# Substitutions in an antibody against an AraC family regulator

Our target is an AraC family transcriptional regulator from Desulfosporosinus sp. I2: MSKYSLIRQFENSLGLSPHQYIINLRVNYAKNLLKGNKSISEIAVESAFYDQSHFIKCFKEYTGVTPKKYKN

We start from this antibody Fv, with its heavy chain (HC) and light chain (LC) each numbered sequentially: VH: EVQLVESGGGLVQPGGSLRLSCAASGFTIRDSFMHWVRQAPGKGLEWVASILSDGGETSYADSVKGRFTISADTSKNTAYLQMNSLRAEDTAVYYCARSLFYSGVYFGSFAYWGQGTLVTVSS VL: DIQMTQSPSSLSASVGDRVTITCRASQSIISESAWYQQKPGKAPKLLIYSDDKRPSGVPSRFSGSRSGTDFTLTISSLQPEDFATYYCQQSYILFLISTFGQGTKVEIK

A model of the two together, with the target as the first chain:
């Protein structure tokens, strides 16, 4: 059994594209930072989003609410 | 049966440019992170750049940021490294590599490597 | 950039010895470690991914572990074919960056 076959098995069980998986990780990391006192723009950068606008868009798309609303 | 073949290396003067290619077979790069790693003669491995071929995400080591550009052409199943403003310290064997893709580790494990192409930057 | 400190830089050991190679990351952030074997004139070969997992075809004498920012490769019983240089790697998926240790040359005595 080749390691290429093992990689395909893991990919199939996830059902996410690599890009979707990365965004999901960034959003979940940002949720933890929102529990603290950092600004939305700081959280965007520290969670590896391109900028605050991109962060807000992705966060709302994945969670259903803006980061500001989620914090409250 | 998975294979990566680098090409485009050679001798170039400081300040010059070179474009490296990494032709992939046995898998589609569309679903992969592709990477360039270099190794100066007698030295260790140094990560250079990465691209998510289907998402457009790119990243670069600080030593090459602003001078090198990684790209991919999925119709040709090939990744590229455009190297501009070359310096003597860029002299190295350049490898391309592909990441494992599974839960939690899509980026970090370079499971497949080419055999490398030598870039020499010298007067 | 996050620095990796790999030790030792070289070692000599006899066939059958237990060999341990260590890497330390300069910062504790979400990351995954990997280990590679490289023989002269060849491309690196993946030995360990995701801190402690072996790809198919890698002998069970190779194992990886993690304790915080410390990462260890162990060869439980060194074989003649294990003469090579070993590299650790840290990968930070949030930022899509990677860093290699300086390497450890293993010589068989």
């Amino acid at each position: 059994m080749s390691k290429y076959s093992l990689i395909r098995q893991f990919e199939n069980s996830l059902g996410l594209s690599p890009h979707q998986y990365i965004i999901n990780l960034r959003v979940n990391y940002a949720k933890n930072l929102l529990k603290g006192n950092k600004s939305i723009s700081e959280i965007a950068v520290e969670s590896a989003f391109y900028d605050q606008s991109h962060f807000i868009k992705c966060f709302k798309e994945y969670t259903g609410v803006t980061p500001k609303k989620y914090k409250n | 049966e998975v294979q990566l073949v680098e090409s485009g290396g050679g001798l170039v003067q400081p300040g010059g440019s070179l474009r490296l290619s990494c032709a992939a077979s046995g898998f589609t790069i569309r679903d992969s992170f592709m990477h360039w790693v270099r190794q100066a003669p007698g030295k260790g491995l140094e990560w250079v750049a990465s691209i998510l071929s289907d998402g457009g995400e790119t990243s670069y080591a600080d030593s090459v940021k602003g001078r090198f550009t990684i790209s991919a052409d999925t119709s040709k199943n090939t990744a590229y490294l455009q190297m501009n403003s070359l310096r003597a310290e860029d002299t190295a064997v350049y490898y391309c590599a592909r990441s494992l893709f599974y839960s939690g580790v899509y980026f970090g494990s370079f499971a497949y490597w080419g055999q490398g192409t030598l870039v020499t930057v010298s007067s | 950039d996050i620095q990796m400190t790999q030790s030792p830089s070289s070692l000599s050991a006899s066939v059958g010895d237990r060999v341990t190679i260590t890497c330390r990351a300069s910062q504790s952030i979400i990351s995954e470690s990997a280990w590679y074997q490289q023989k002269p004139g060849k491309a690196p070969k993946l030995l360990i991914y995701s801190d402690d997992k072996r790809p198919s075809g890698v002998p069970s004498r190779f194992s990886g572990s993690r304790s915080g920012t410390d990462f260890t490769l162990t060869i439980s019983s060194l074989q003649p074919e294990d003469f090579a240089t070993y590299y650790c790697q840290q990968s930070y998926i949030l930022f899509l960056i990677s860093t290699f240790g300086q390497g450890t040359k293993v010589e068989i005595k």

The structures and binding effects we discuss may be plausible, but all are computed, not measured.

## Step 1: HC Gly26 to Ala, HC Ser103 to Gly

Our first reference is the starting design, where neither HC Gly26, in CDR-H1, nor HC Ser103, in CDR-H3, keeps contact with the target. If these substitutions are made, the binder is predicted to bind about equally well. Ala26 stays clear and Gly103 only grazes target Leu14, so we keep the reference.

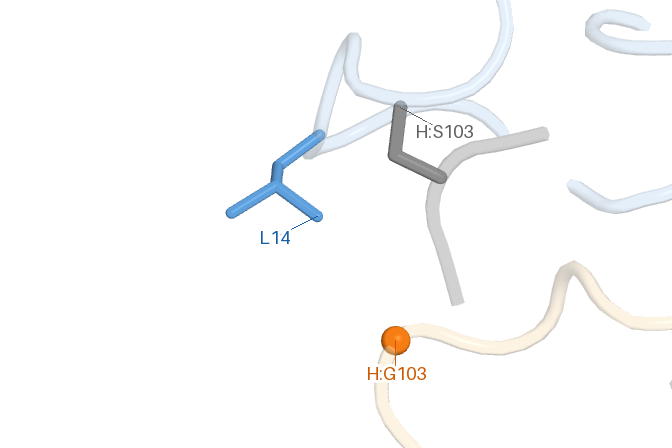
HC Ser103 to Gly near target Leu14, with the old side chain gray, the new one orange and target residues blue. Only one of the repeated predictions is pictured each time, with dashes for its possible hydrogen bonds; the text counts only contacts that most of the models share.

## Step 2: HC Leu100 to Ile, LC Leu94 to Glu

HC Leu100 has no lasting contact. LC Leu94, in CDR-L3, rests against target Leu25, Arg26 and Tyr29, and its backbone hydrogen-bonds to Arg26. If this pair is introduced, binding is expected to weaken sharply. No reliable complex emerges, and we drop both. Burying a charge in that largely nonpolar patch is probably costly, even beside an arginine.

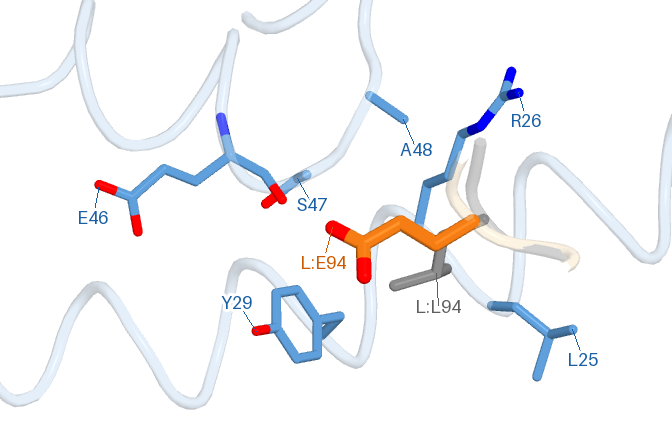
LC Leu94 to Glu, overlaid on the reference pose, with target Leu25, Arg26 and Tyr29.

## Step 3: HC Leu52 to Asn, HC Tyr106 to His

HC Leu52, in CDR-H2, lies against target Pro18 and His19, while HC Tyr106 holds nothing. Here's my read on the prediction: probably no real difference in affinity. The pose moves, Asn52 merely brushes target Pro18, His19 and Ile22, and HC Glu57 leaves His19. His106 stays unengaged. The contacts don't explain why these losses cost so little. The reference stands.

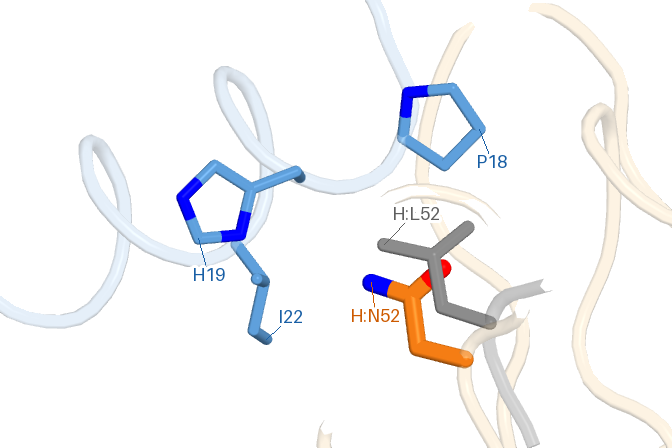
HC Leu52 to Asn beside target Pro18, His19 and Ile22.

## Step 4: HC Phe101 to Trp, LC Leu96 to Thr

HC Phe101 makes no steady contact, and LC Leu96 just skims target Ile22 and Arg26. These substitutions have essentially no effect on predicted binding. Although the pose shifts, Trp101 finds no partner and Thr96 skims the same residues. Presumably neither position bears much load here, and we keep neither change.

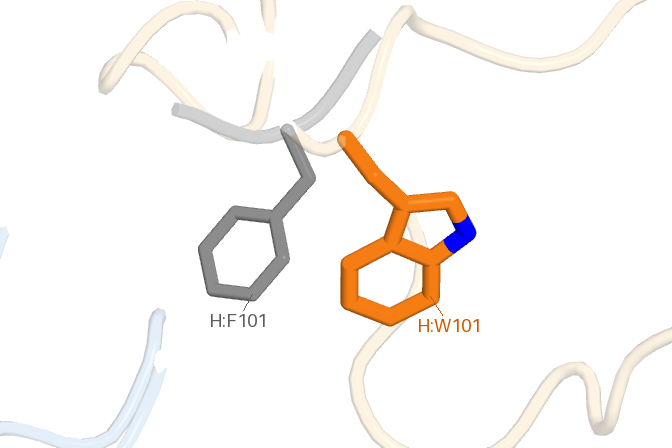
HC Phe101 to Trp, with no target residue near enough to draw.

## Step 5: HC Gly26 to Thr, LC Leu94 to Phe

HC Gly26 is off the interface, while LC Leu94 sits against target Leu25, Arg26 and Tyr29. Once these substitutions are made, the binder is expected to grip far more loosely than the reference. It has no dependable placement, so we discard the pair. Phenylalanine is hydrophobic too, which suggests that shape matters at LC 94, though Thr26 could contribute.

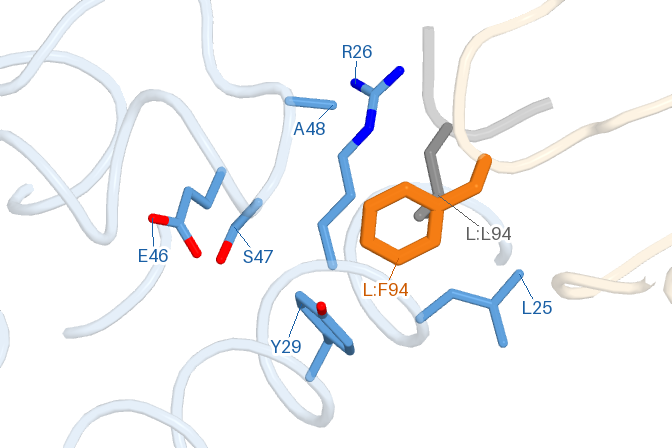
LC Leu94 to Phe near target Leu25, Arg26, Tyr29 and Ala48.

## Step 6: HC Tyr106 to Asn, LC Leu94 to Ser

We replace the unengaged HC Tyr106 and put a small polar residue where LC Leu94 meets target Leu25, Arg26 and Tyr29. If we do so, the binder is predicted to bind much worse. The complex again cannot be modelled reliably, and the reference stays. Serine probably leaves the patch uncovered. Charged, aromatic and small replacements at LC 94 have now all accompanied large predicted losses, each with a different second substitution.

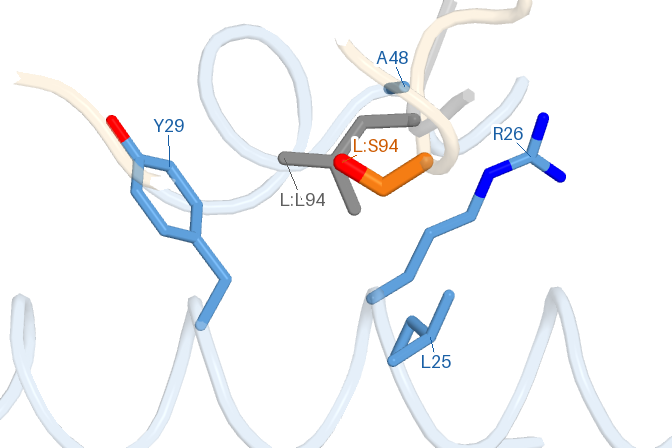
LC Leu94 to Ser facing target Leu25, Arg26, Tyr29 and Ala48.

## Step 7: HC Leu100 to Ser, HC Phe101 to His

Neither of these CDR-H3 neighbors engages the target steadily. If both substitutions are introduced, predicted binding stays about the same. The polar replacements make no contacts either, and HC Glu57 loses touch with target His19 at little apparent cost. We leave the reference alone.

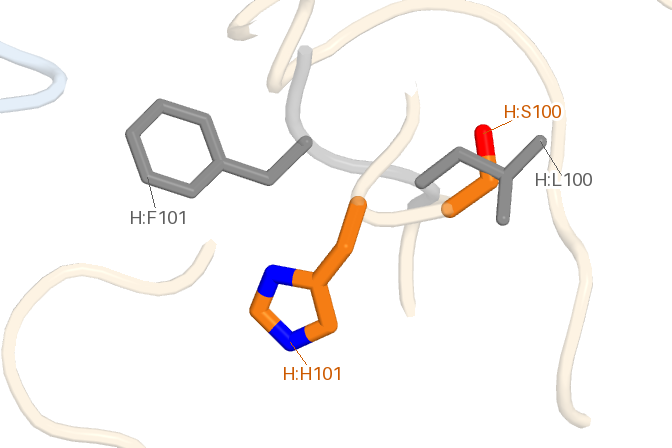
HC Leu100 to Ser and HC Phe101 to His, with no target residue in drawing range.

## Step 8: HC Phe101 to His, LC Ser28 to Gly

Like HC Phe101, LC Ser28 in CDR-L1 has no regular partner. My read on this prediction: probably a gain in affinity. His101 remains unengaged, but Gly28 brushes target Lys3 and Tyr4, and LC Ile29 now leans on target Tyr29. Glycine's backbone freedom may let the loop settle closer, though we haven't seen it alone. Both substitutions enter the new reference.

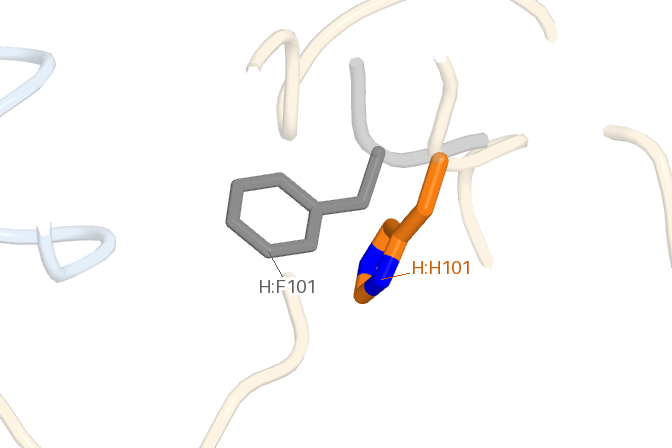
HC Phe101 to His, with no target residue close enough to show.

## Step 9: HC Ser103 to Gly, LC Ile30 to Asn

In this reference, HC Ser103 grazes target Glu11 and Leu14. LC Ile30 contacts target Leu6 and Tyr29 and shares a backbone hydrogen bond with Lys3. The pair improves predicted binding, and we carry both forward.

In a shifted pose, Asn30 hydrogen-bonds to the backbone of target Leu6, and HC Glu57 to target His19. Gly103 has no partner, and LC Ile29 leaves target Tyr29. An amide can satisfy exposed backbone as isoleucine's side chain cannot, which may help, but the credit belongs to the pair.

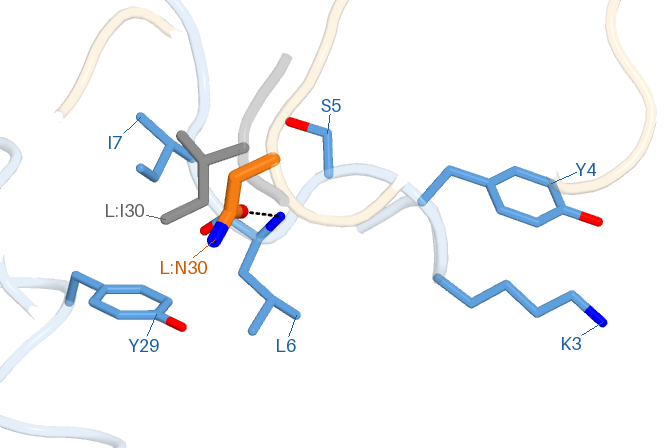
LC Ile30 to Asn among target Lys3, Leu6, Ile7 and Tyr29.

## Step 10: HC Leu52 to Ile, HC Val105 to Glu

HC Leu52 covers target Pro18 and His19, and HC Val105 touches target Tyr21. Once these substitutions are made, the binder is expected to grip more tightly, and this becomes our reference.

The pose moves again. Ile52 additionally reaches target Ile22, while Glu105 makes no steady contact. HC Phe33 and HC His101 now meet target Pro18, and His101 hydrogen-bonds to the backbone of target Leu16. In exchange, HC Glu57 releases target His19 and LC Phe95 releases target Glu46. A snugger fit around Pro18 may explain the gain, and either substitution could cause it.

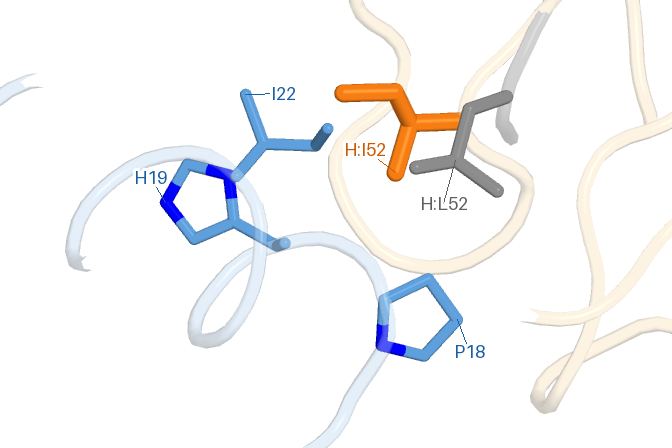
HC Leu52 to Ile against target Pro18, His19 and Ile22.

## Step 11: HC Phe107 to Tyr, LC Gly28 to Ser

HC Phe107 has no stable contact, and LC Gly28 lightly touches target Tyr4. If these substitutions are made, the binder is predicted to bind worse. Tyr107 lies against target Tyr21 and hydrogen-bonds to it, but LC Leu94 loses target Ile7, LC Leu96 loses target Ile22, and Ser28 touches nothing. The added bond may not repay the lost hydrophobic contact. We keep the reference.

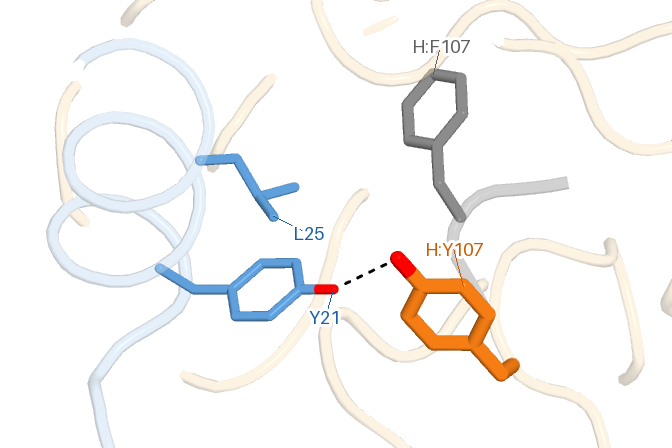
HC Phe107 to Tyr near target Tyr21 and Leu25.

## Step 12: LC Gly28 to Ser, LC Glu32 to Ser

LC Gly28 skims target Tyr4, and LC Glu32 forms a salt bridge with target Arg8. If both serines are introduced, binding is expected to stay about the same. Neither engages the target, and LC Ile93 loses target Ile7. However, LC Lys53 no longer sits near the like-charged Arg8, and HC Tyr106 reaches target Gln9, so the effects may cancel. The reference is unchanged.

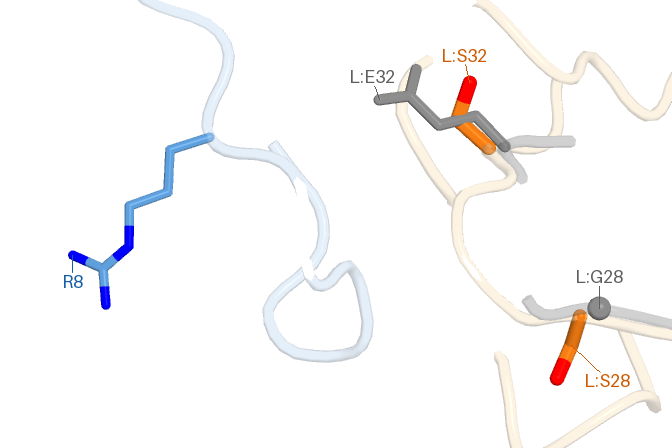
LC Glu32 to Ser and LC Gly28 to Ser, with target Arg8.

## Step 13: HC Ile52 to Asn, HC Gly55 to Thr

HC Ile52 spans target Pro18, His19 and Ile22, while HC Gly55 grazes His19. My read of this prediction: probably a large loss in affinity. No trustworthy pose results, and we drop both. Asn52 was tolerated in step 3, so either the newer pose depends more on a hydrophobic residue there, or threonine crowds a turn suited to glycine.

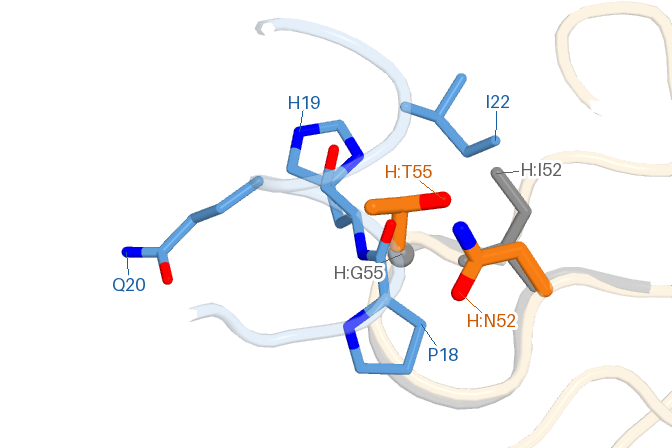
HC Ile52 to Asn and HC Gly55 to Thr, overlaid on the reference pose, with target Pro18, His19, Gln20 and Ile22.

## Step 14: LC Leu94 to Arg, LC Leu96 to Glu

LC Leu94 now contacts target Ile7 as well as Leu25, Arg26 and Tyr29, and LC Leu96 rests on target Ile22. These substitutions greatly weaken predicted binding. The binder finds no convincing position, so the reference holds. Both charges probably suit this hydrophobic surface poorly, and Arg94 may also repel target Arg26.

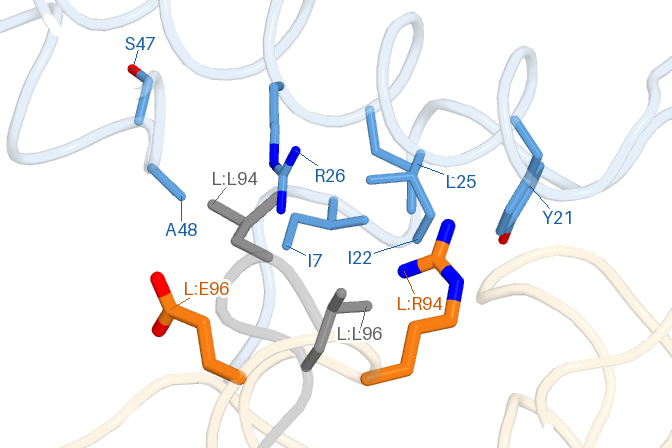
LC Leu94 to Arg and LC Leu96 to Glu, overlaid on the reference pose, with target Ile7, Ile22, Leu25 and Arg26.

## Step 15: HC Tyr106 to Met, LC Leu94 to Phe

HC Tyr106 brushes target Glu11, and LC Leu94 occupies the same patch between target Ile7 and Tyr29. Once these substitutions are made, the binder is expected to grip far more loosely. Phe94 retains target Leu25, Tyr29 and the backbone bond to Arg26, but loses its other contact with Arg26 and with Ile7. Target Ile7 trades LC Asn30 for LC Glu32, and Met106 is unengaged. As in step 5, the ring probably fits poorly. We keep neither change.

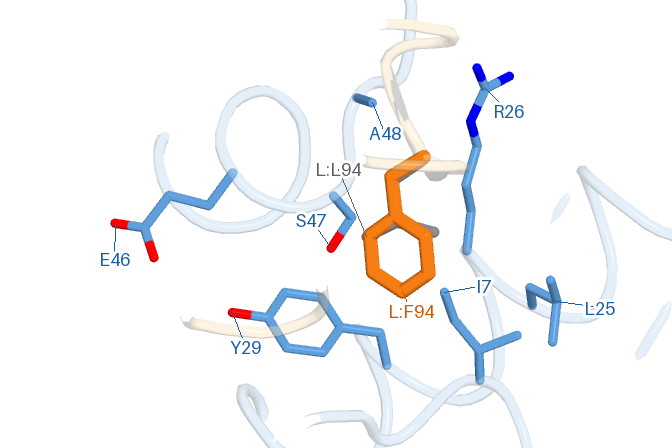
LC Leu94 to Phe among target Ile7, Leu25, Arg26 and Tyr29.

## What this target wants

The best design comes from step 10 and is predicted to bind far better than the start. It carries HC Ile52, His101, Gly103 and Glu105, with LC Gly28 and Asn30: VH: EVQLVESGGGLVQPGGSLRLSCAASGFTIRDSFMHWVRQAPGKGLEWVASIISDGGETSYADSVKGRFTISADTSKNTAYLQMNSLRAEDTAVYYCARSLHYGGEYFGSFAYWGQGTLVTVSS VL: DIQMTQSPSSLSASVGDRVTITCRASQGINSESAWYQQKPGKAPKLLIYSDDKRPSGVPSRFSGSRSGTDFTLTISSLQPEDFATYYCQQSYILFLISTFGQGTKVEIK

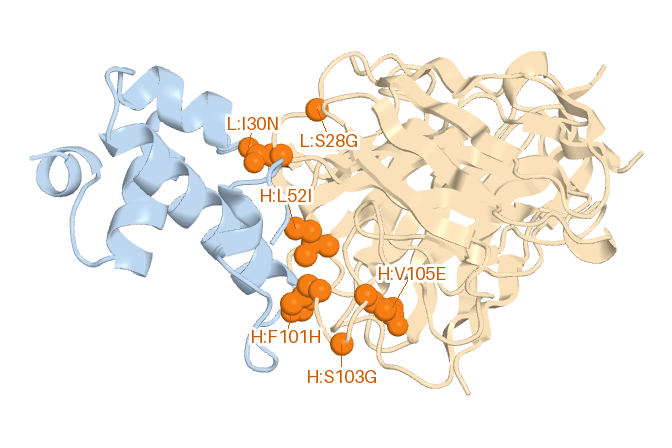
The final complex, with the target pale blue, the binder pale orange and side chains that differ from the start as orange spheres.

The predictions favor a hydrophobic CDR-L3. LC Ile93, Leu94 and Leu96 together cover target Ile7, Ile22, Leu25 and Tyr29, and LC Phe95 meets target Ala48. Leucine at LC 94 is the clearest preference, since every variant lacking it fares far worse.

Around target Pro18, they favor nonpolar HC Phe33 and Ile52, bordered by hydrogen-bonding side chains: HC Asp54 for target Ser17 and the His19 backbone, and HC His101 for the Leu16 backbone. LC Asn30 similarly bonds to target Tyr29 in the final model. Acidic HC Glu57 and LC Glu32 pair with target Arg26 and Arg8, though the latter bridge appears dispensable.

The predictions argue against charged, aromatic or small polar residues at LC 94, against combining HC Asn52 with Thr55, and against gaining a peripheral hydrogen bond at the expense of the central hydrophobic contacts.